How can a small protein grip a surface where a few exposed hydrophobic side chains lie among polar and charged ones? That is the problem posed by this largely helical site on human Protein BANP, approached here with a 79-residue minibinder.

The target's sequence: GNSEEDYPNGTWLGDENNPEMRVRCAIIPSDMLHISTNCRTAEKMALTLLDYLFHREVQAVSNLSGQGKHGKKQLDPLTIYGIRCHLFYKFGITESDWYRIKQSIDSKCRTAWRRKQRGQSLAVKSFSRRTPNSSSYCPSE

The starting binder: QEPEFTEEEFLRRLARLARRNPRFRRELKENLNILGYPGFDPDKPASEEEVERIYRLIIRRRVSSHFQRLIRRMEREEQ

Predicted structure:
């Protein structure tokens, strides 16, 4: 889904007054205010949005095309379009700007993949998040 | 770190800037778009009724700390 009904507490990527150039997302208003204040360039904003919209585990197994040597998955194209719309709305990015930003996104995903391999190799541990069950306690210390 | 504004202080400082400071109104417009507030016109002083609506939205969305920092920054920059 890509509507306010799917993310009632979310925000719009892109121009909220232009339905063709906007995508609804789960980023809450307070986080979007933070992003807008702290990201002075299109590239920084793109990479910051990537972290809010795609968990690091997803980044580590994905890239923009969904192609490559390691069975990569494609980052959700609608969400990536939303990022592009947002950067256009906020910074007026050109096609050349977007080409360079796409390269940065793929590079960030490759970095996440490398960190996952190192962490798995070094730690031999799970990073899965536990949800409370009928006993309602977390096993962590 | 900084003490939170009381409701009275928040409204007073917000109203003053929204009435008298065009740069603040432009900044406010950008932030209000993110919050989904329609129709704020940064080219004219905000009415008391509009300031109260904006304040209530800020509180409901739990973003008071963000706007307090914005207000303090704009006040510093007026000097």
């Amino acid at each position: 889904g890509n509507s306010e009904e799917d993310y009632p507490n979310g925000t719009w990527l892109g121009d909220e007054n232009n339905p063709e150039m906007r995508v609804r997302c789960a980023i809450i208003p307070s986080d979007m205010l933070h992003i807008s204040t702290n990201c002075r360039t299109a590239e920084k904003m793109a990479l910051t949005l990537l972290d809010y919209l795609f968990h690091r585990e997803v980044q580590a197994v994905s890239n923009l095309s969904g192609q490559g040597k390691h069975g990569k998955k494609q980052l959700d194209p609608l969400t990536i379009y939303g990022i592009r719309c947002h950067l256009f709305y906020k910074f007026g990015i050109t096609e050349s700007d977007w080409y360079r930003i796409k390269q940065s996104i793929d590079s960030k995903c490759r970095t996440a993949w490398r960190r996952k391999q190192r962490g798995q190799s070094l730690a031999v541990k799970s990073f899965s998040r536990r949800t409370p069950n009928s006993s309602s306690y977390c096993p962590s210390e | 770190q900084e003490p939170e504004f009381t409701e009275e202080e928040f409204l007073r400082r917000l109203a003053r800037l929204a009435r008298r400071n065009p740069r603040f109104r432009r900044e406010l417009k950008e932030n209000l778009n993110i919050l989904g507030y329609p129709g704020f016109d940064p080219d004219k002083p905000a009415s008391e009724e509009e300031v109260e609506r904006i304040y209530r939205l800020i509180i409901r969305r739990r973003v008071s700390s963000h706007f307090q920092r914005l207000i303090r920054r704009m006040e510093r920059e007026e000097q």

Every structure and binding outcome here is a computed prediction, not a measurement. At the outset, binder Asn31 and Ile34 in helix 2 and Val63 and His66 in helix 4 surround target Leu33.

Suppose Val63Ile were introduced where the binder's valine rests against target Ser30 and Leu33. What would happen to binding?

It would probably weaken, and no reliable bound arrangement emerges. Isoleucine adds only one carbon, which suggests that there is little spare room here.

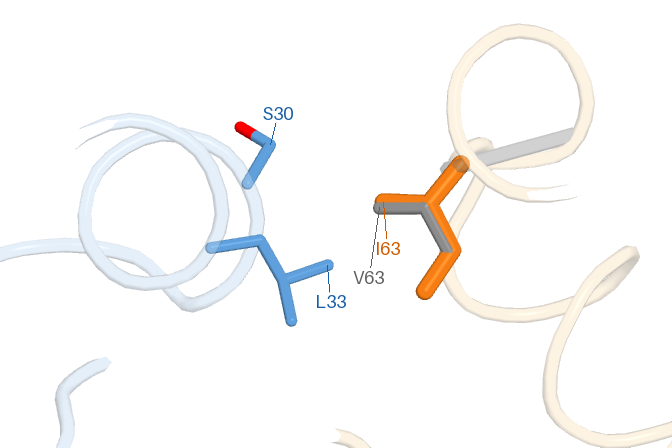
Val63Ile beside target Ser30 and Leu33, with the old side chain gray, the new one orange and target residues blue. These views use one predicted model apiece and draw its polar contacts as dashes; the text follows the consensus of the predictions, so the two can differ.

Consider Phe67Trp, in helix 4, where the phenylalanine grazes target Leu33. Does it raise, lower or preserve binding?

It lowers predicted binding and leaves the binder's placement uncertain. The larger indole ring may be hard to fit at the edge of the contact.

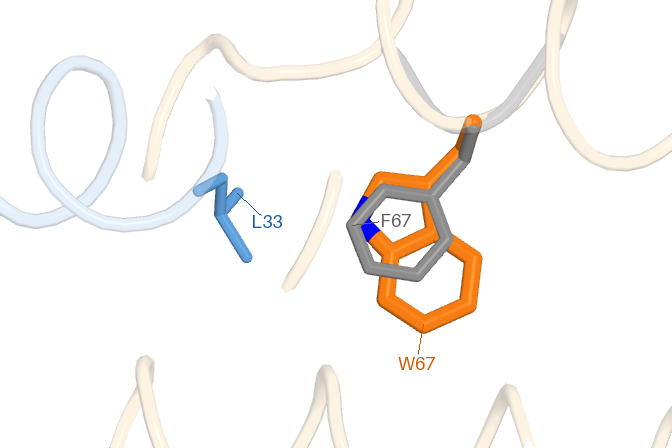
Phe67Trp beside target Leu33.

Binder Asn31 and His66 both lean on target Leu33. Does binding survive Asn31Trp with His66Phe intact?

No, it is expected to weaken, with no well-defined complex. Two bulkier side chains could crowd the leucine, although this step cannot separate their effects.

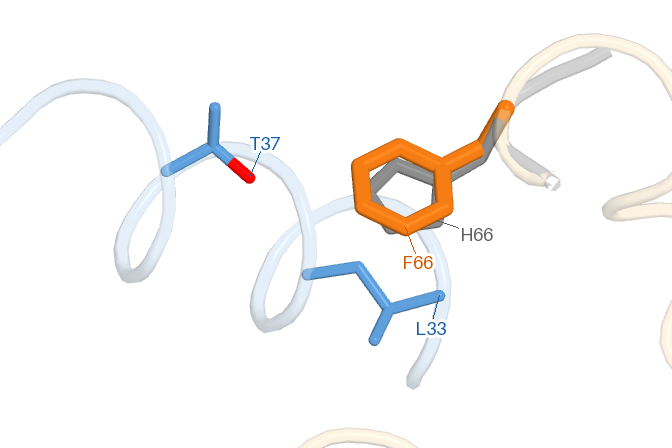
His66Phe beside target Leu33 and Thr37.

Suppose Val63Lys and Phe67His were made together, replacing the valine against target Ser30 and Leu33 and the ring that brushes Leu33. How would binding respond?

It would likely weaken, and the binder finds no convincing position. Both mutations put polar groups beside a hydrophobic side chain, so either could be responsible.

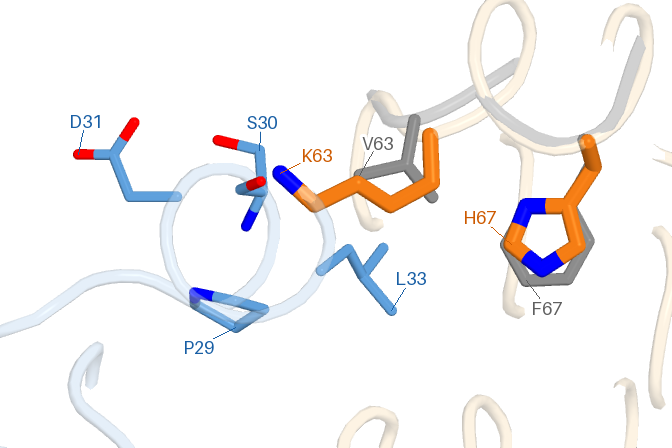
Val63Lys and Phe67His with target Pro29, Ser30, Asp31 and Leu33.

Consider Ile34His, in helix 2, where the isoleucine contacts target Pro29, Met32 and Leu33. Does binding rise, fall or hold?

Predicted binding rises greatly, and the mutation is carried forward. The binder shifts, setting its new histidine against target Leu33 and Ser36. Binder Glu30 gains a salt bridge with target Arg40, and binder Arg62 hydrogen-bonds to target Asn9 and lies against Pro29, while binder Asn31 loses its packing against Leu33. A flat, polar ring plausibly suits the boundary between a leucine and a serine, though much of the gain may come from the repositioning.

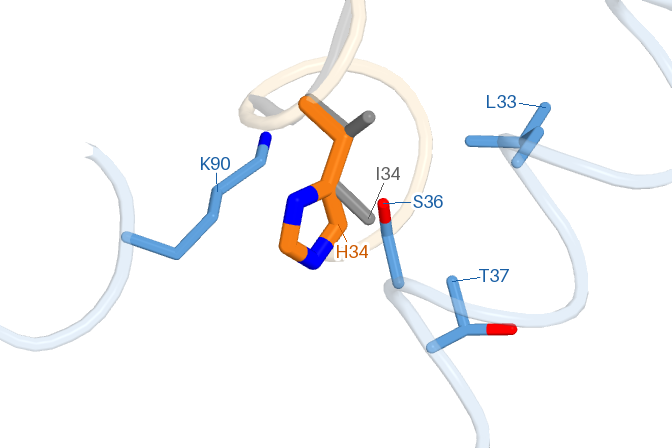
Ile34His with target Leu33, Ser36, Thr37 and Lys90.

In this new best design so far, Arg69 in helix 4 just reaches target Ser30. Does binding survive Arg69Glu intact?

Yes, predicted binding is about the same, and the mutation is not kept. The glutamate makes no lasting contact with the target, so charge at this position seems to matter little.

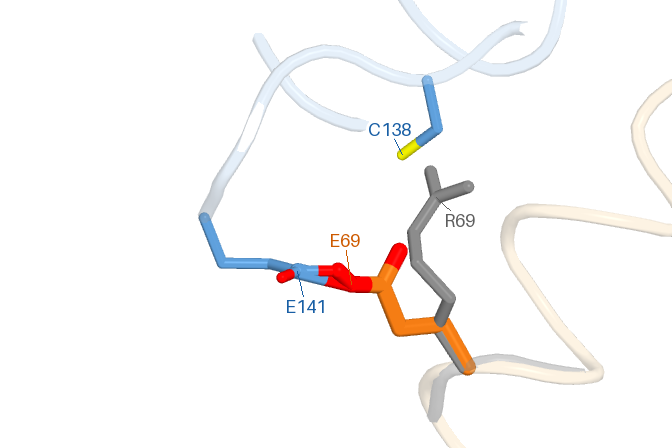
Arg69Glu with target Cys138 and Glu141.

Suppose His66Phe were introduced alone. The binder's histidine lies against target Ser30, Leu33 and His34, and its backbone hydrogen-bonds to Ser30. What would happen to binding?

It would probably weaken. Phenylalanine keeps all the same contacts, so they do not explain the loss.

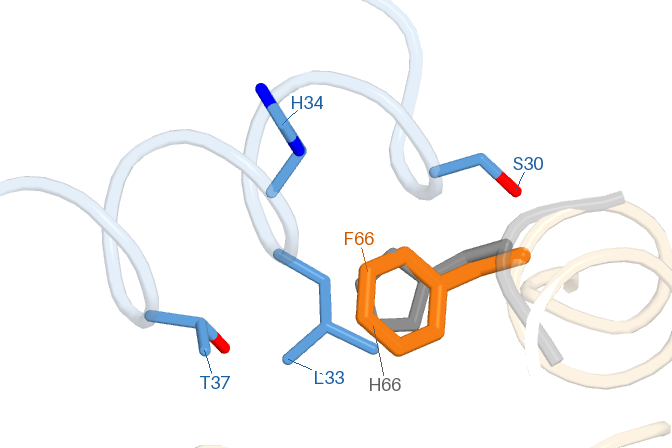
His66Phe with target Ser30, Leu33, His34 and Thr37.

Consider Arg61Tyr, in helix 3, where the arginine skims target Glu16 and Pro29. Does it raise, lower or preserve binding?

It lowers predicted binding sharply, leaving no dependable model of the complex. The arginine may offer a longer-range attraction to Glu16 or support the binder's own fold, since such light contact hardly accounts for so large an effect.

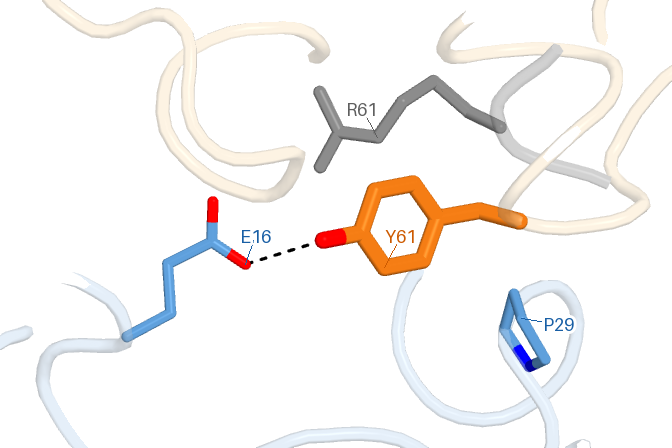
Arg61Tyr with target Glu16 and Pro29.

Does binding survive Arg69His, which replaces the binder arginine that lightly touches target Ser30?

Yes, and it is predicted to improve, so the mutation joins Ile34His in the best design so far. The binder shifts again, its histidine grazing target Arg129 and its Arg62 approaching the like-charged target Arg24. Neither contact explains the gain. Simply removing a positive charge is an unlikely reason, because glutamate does that without benefit.

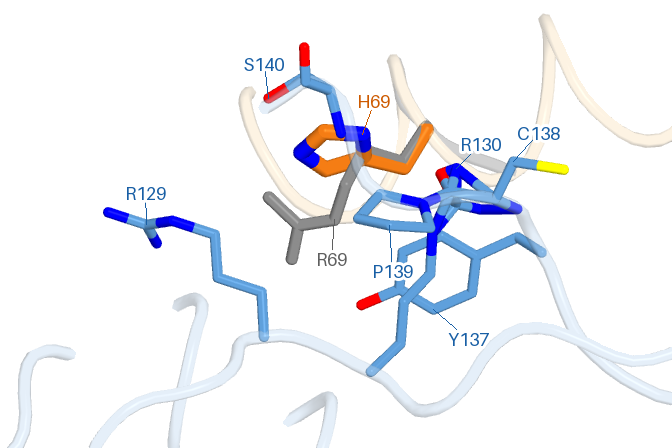
Arg69His with target Arg129, Arg130 and Tyr137 through Ser140.

Suppose Ser65Met and Arg73Met were introduced into helix 4, where the serine brushes target Ser30 and Arg129 and the arginine has no stable partner on the target. What would binding do?

It would likely weaken. Binder Met65 only grazes Ser30, and Met73 finds nothing to hold. The pair seems to add hydrophobic surface without burying it.

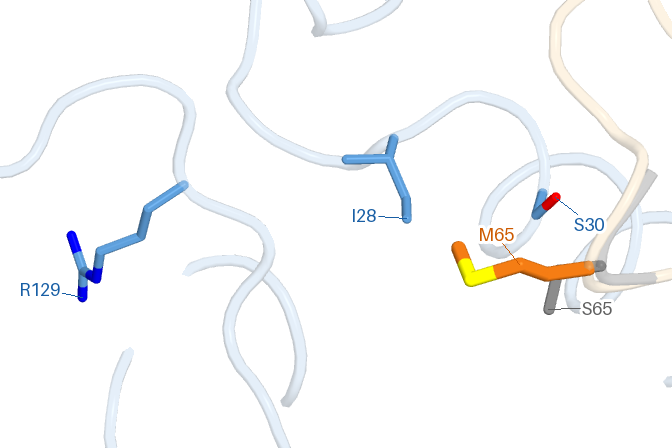
Ser65Met with target Ile28, Ser30 and Arg129.

Consider His66Phe again, now with His69 in the binder. His66 still meets target Ser30, Leu33 and His34. Is binding raised, lowered or preserved?

It is lowered greatly in the prediction. The phenylalanine retains those contacts and the backbone hydrogen bond. Elsewhere, binder Val63 loses its contact with target Ser30, while binder His34 gains a hydrogen bond to the backbone of target Ser36 and binder Arg61 a salt bridge with target Glu16. These changes do not readily explain the drop, and they show that extra polar contacts need not mean a better design.

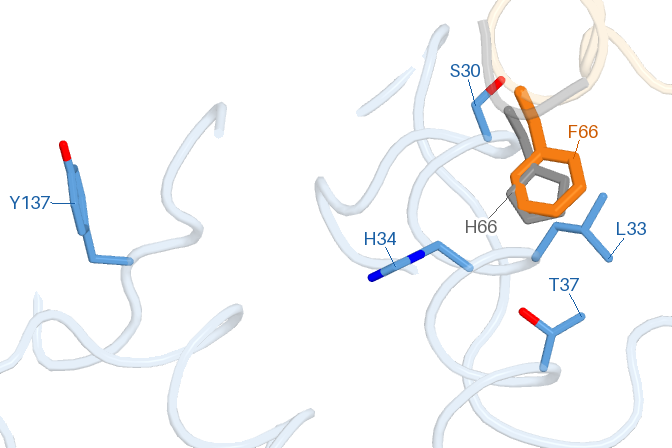
His66Phe with target Ser30, Leu33, His34, Thr37 and Tyr137.

In the best design so far, Val63 nestles against target Pro29, Ser30 and Leu33. Does binding survive Val63Ser intact?

No, it is expected to weaken severely, and the binder cannot be placed with confidence. Serine trades hydrophobic bulk for a hydroxyl. Together with the earlier isoleucine and lysine steps, this suggests a need for a compact nonpolar side chain.

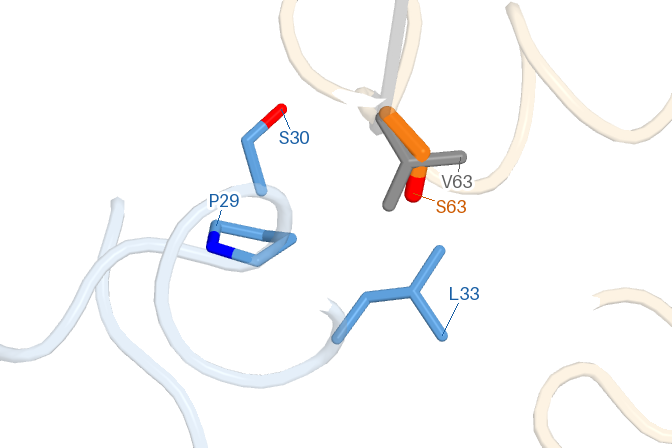
Val63Ser with target Pro29, Ser30 and Leu33.

Suppose Arg73Met and Arg76Phe replaced two helix 4 arginines, neither in steady contact with the target. What would happen to binding?

It would probably weaken. The binder shifts, yet neither new side chain engages the target. The loss may be indirect, perhaps through altered surface charge.

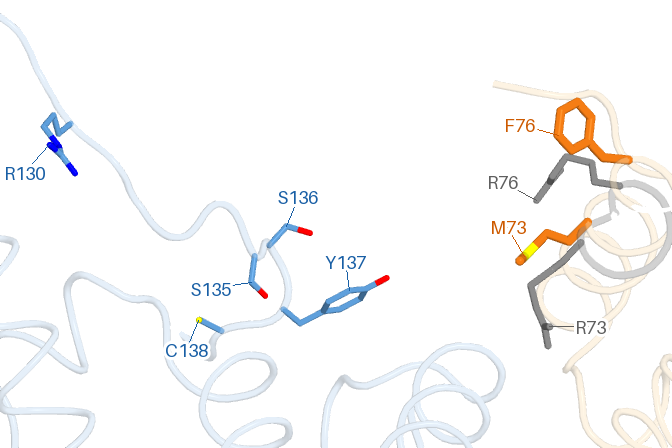
Arg73Met and Arg76Phe with target Arg130 and Ser135 through Cys138.

Consider Asn31Ala with His66Phe. The binder's asparagine now only brushes target Leu33 and Thr37, while its histidine sits against target Ser30, Leu33 and His34. Does the pair raise, lower or preserve binding?

It raises predicted binding, and both mutations are kept. Ala31 makes the same light contacts, while Phe66 keeps the histidine's partners and also reaches target Thr37. His66Phe alone does much worse in the same design, so the alanine makes the difference when phenylalanine is present, perhaps by leaving the ring room to settle. That would also fit the earlier loss with bulky Trp31. Whether alanine helps by itself is untested.

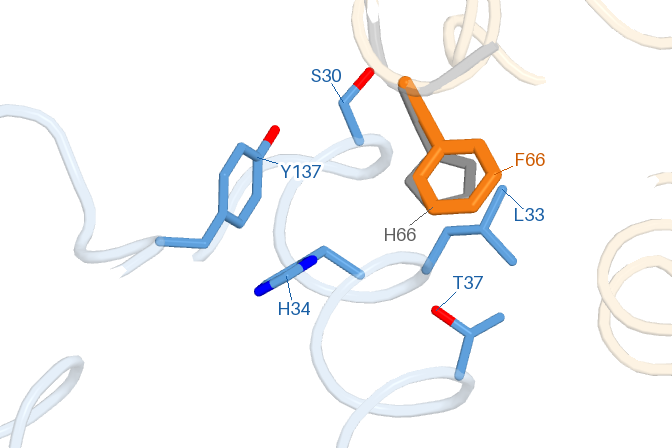
His66Phe among target Ser30, Leu33, His34, Thr37 and Tyr137.

Binder Leu35, in helix 2, presses against target Leu33. Does binding survive Leu35Phe intact?

No, predicted binding falls steeply, with no trustworthy bound structure. Both residues are hydrophobic, so shape is the likelier cause: a rigid ring may not fit where a branched chain does.

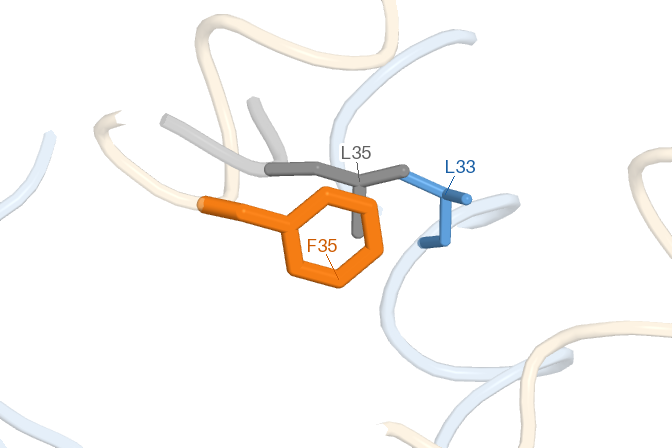
Leu35Phe beside target Leu33.

Suppose Leu35Pro were combined with Arg62Leu. Binder Leu35 contacts target Leu33, while Arg62, in a binder loop, hydrogen-bonds to target Asn9 and the backbone of Pro8, rests on Pro29 and lies near Arg24. What would happen to binding?

It would likely become much weaker, and no clear binding position remains. Proline may distort helix 2, and a leucine side chain cannot make the arginine's hydrogen bonds. Either mutation could account for the loss.

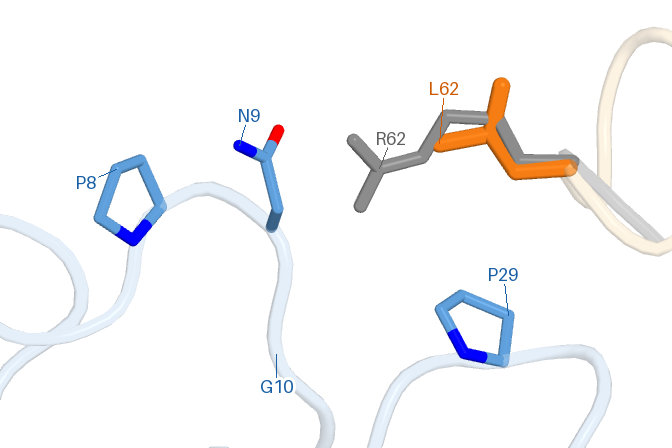
Arg62Leu with target Pro8, Asn9, Gly10 and Pro29.

The best design overall carries Asn31Ala, Ile34His, His66Phe and Arg69His, and is predicted to bind far better than the starting binder, with a confidently modelled interface.

Its sequence: QEPEFTEEEFLRRLARLARRNPRFRRELKEALNHLGYPGFDPDKPASEEEVERIYRLIIRRRVSSFFQHLIRRMEREEQ

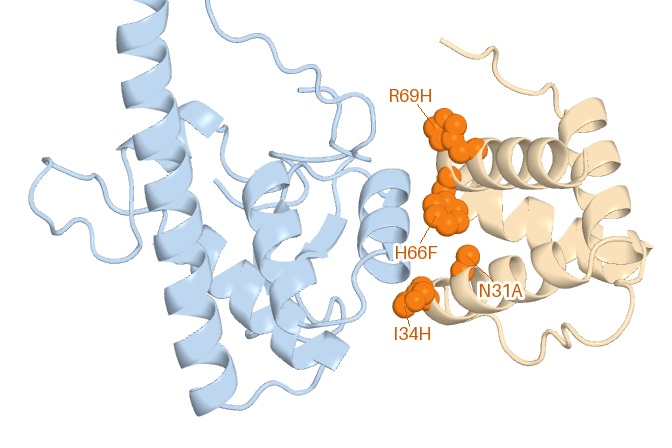
The final complex, with the target pale blue, the binder pale orange and the mutated side chains as orange spheres.

What, then, does this target want from a binder? The predictions favor a closely fitted hydrophobic cluster around target Leu33, made of binder Leu35, a compact Val63, Phe67 and Phe66, with Phe66 favored only alongside the small Ala31. At the rim they favor polar partners: binder His34 against target Ser36 and Thr37, an acidic Glu30 facing target Arg40, and a long hydrogen-bond donor, Arg62, reaching target Pro8 and Asn9. They also favor binder Arg61 and His69, for reasons the contacts leave unclear. They argue against extra bulk at binder positions 35, 63 and 67, polar side chains at 63, and hydrophobic replacements along the part of helix 4 that has no firm contact with the target.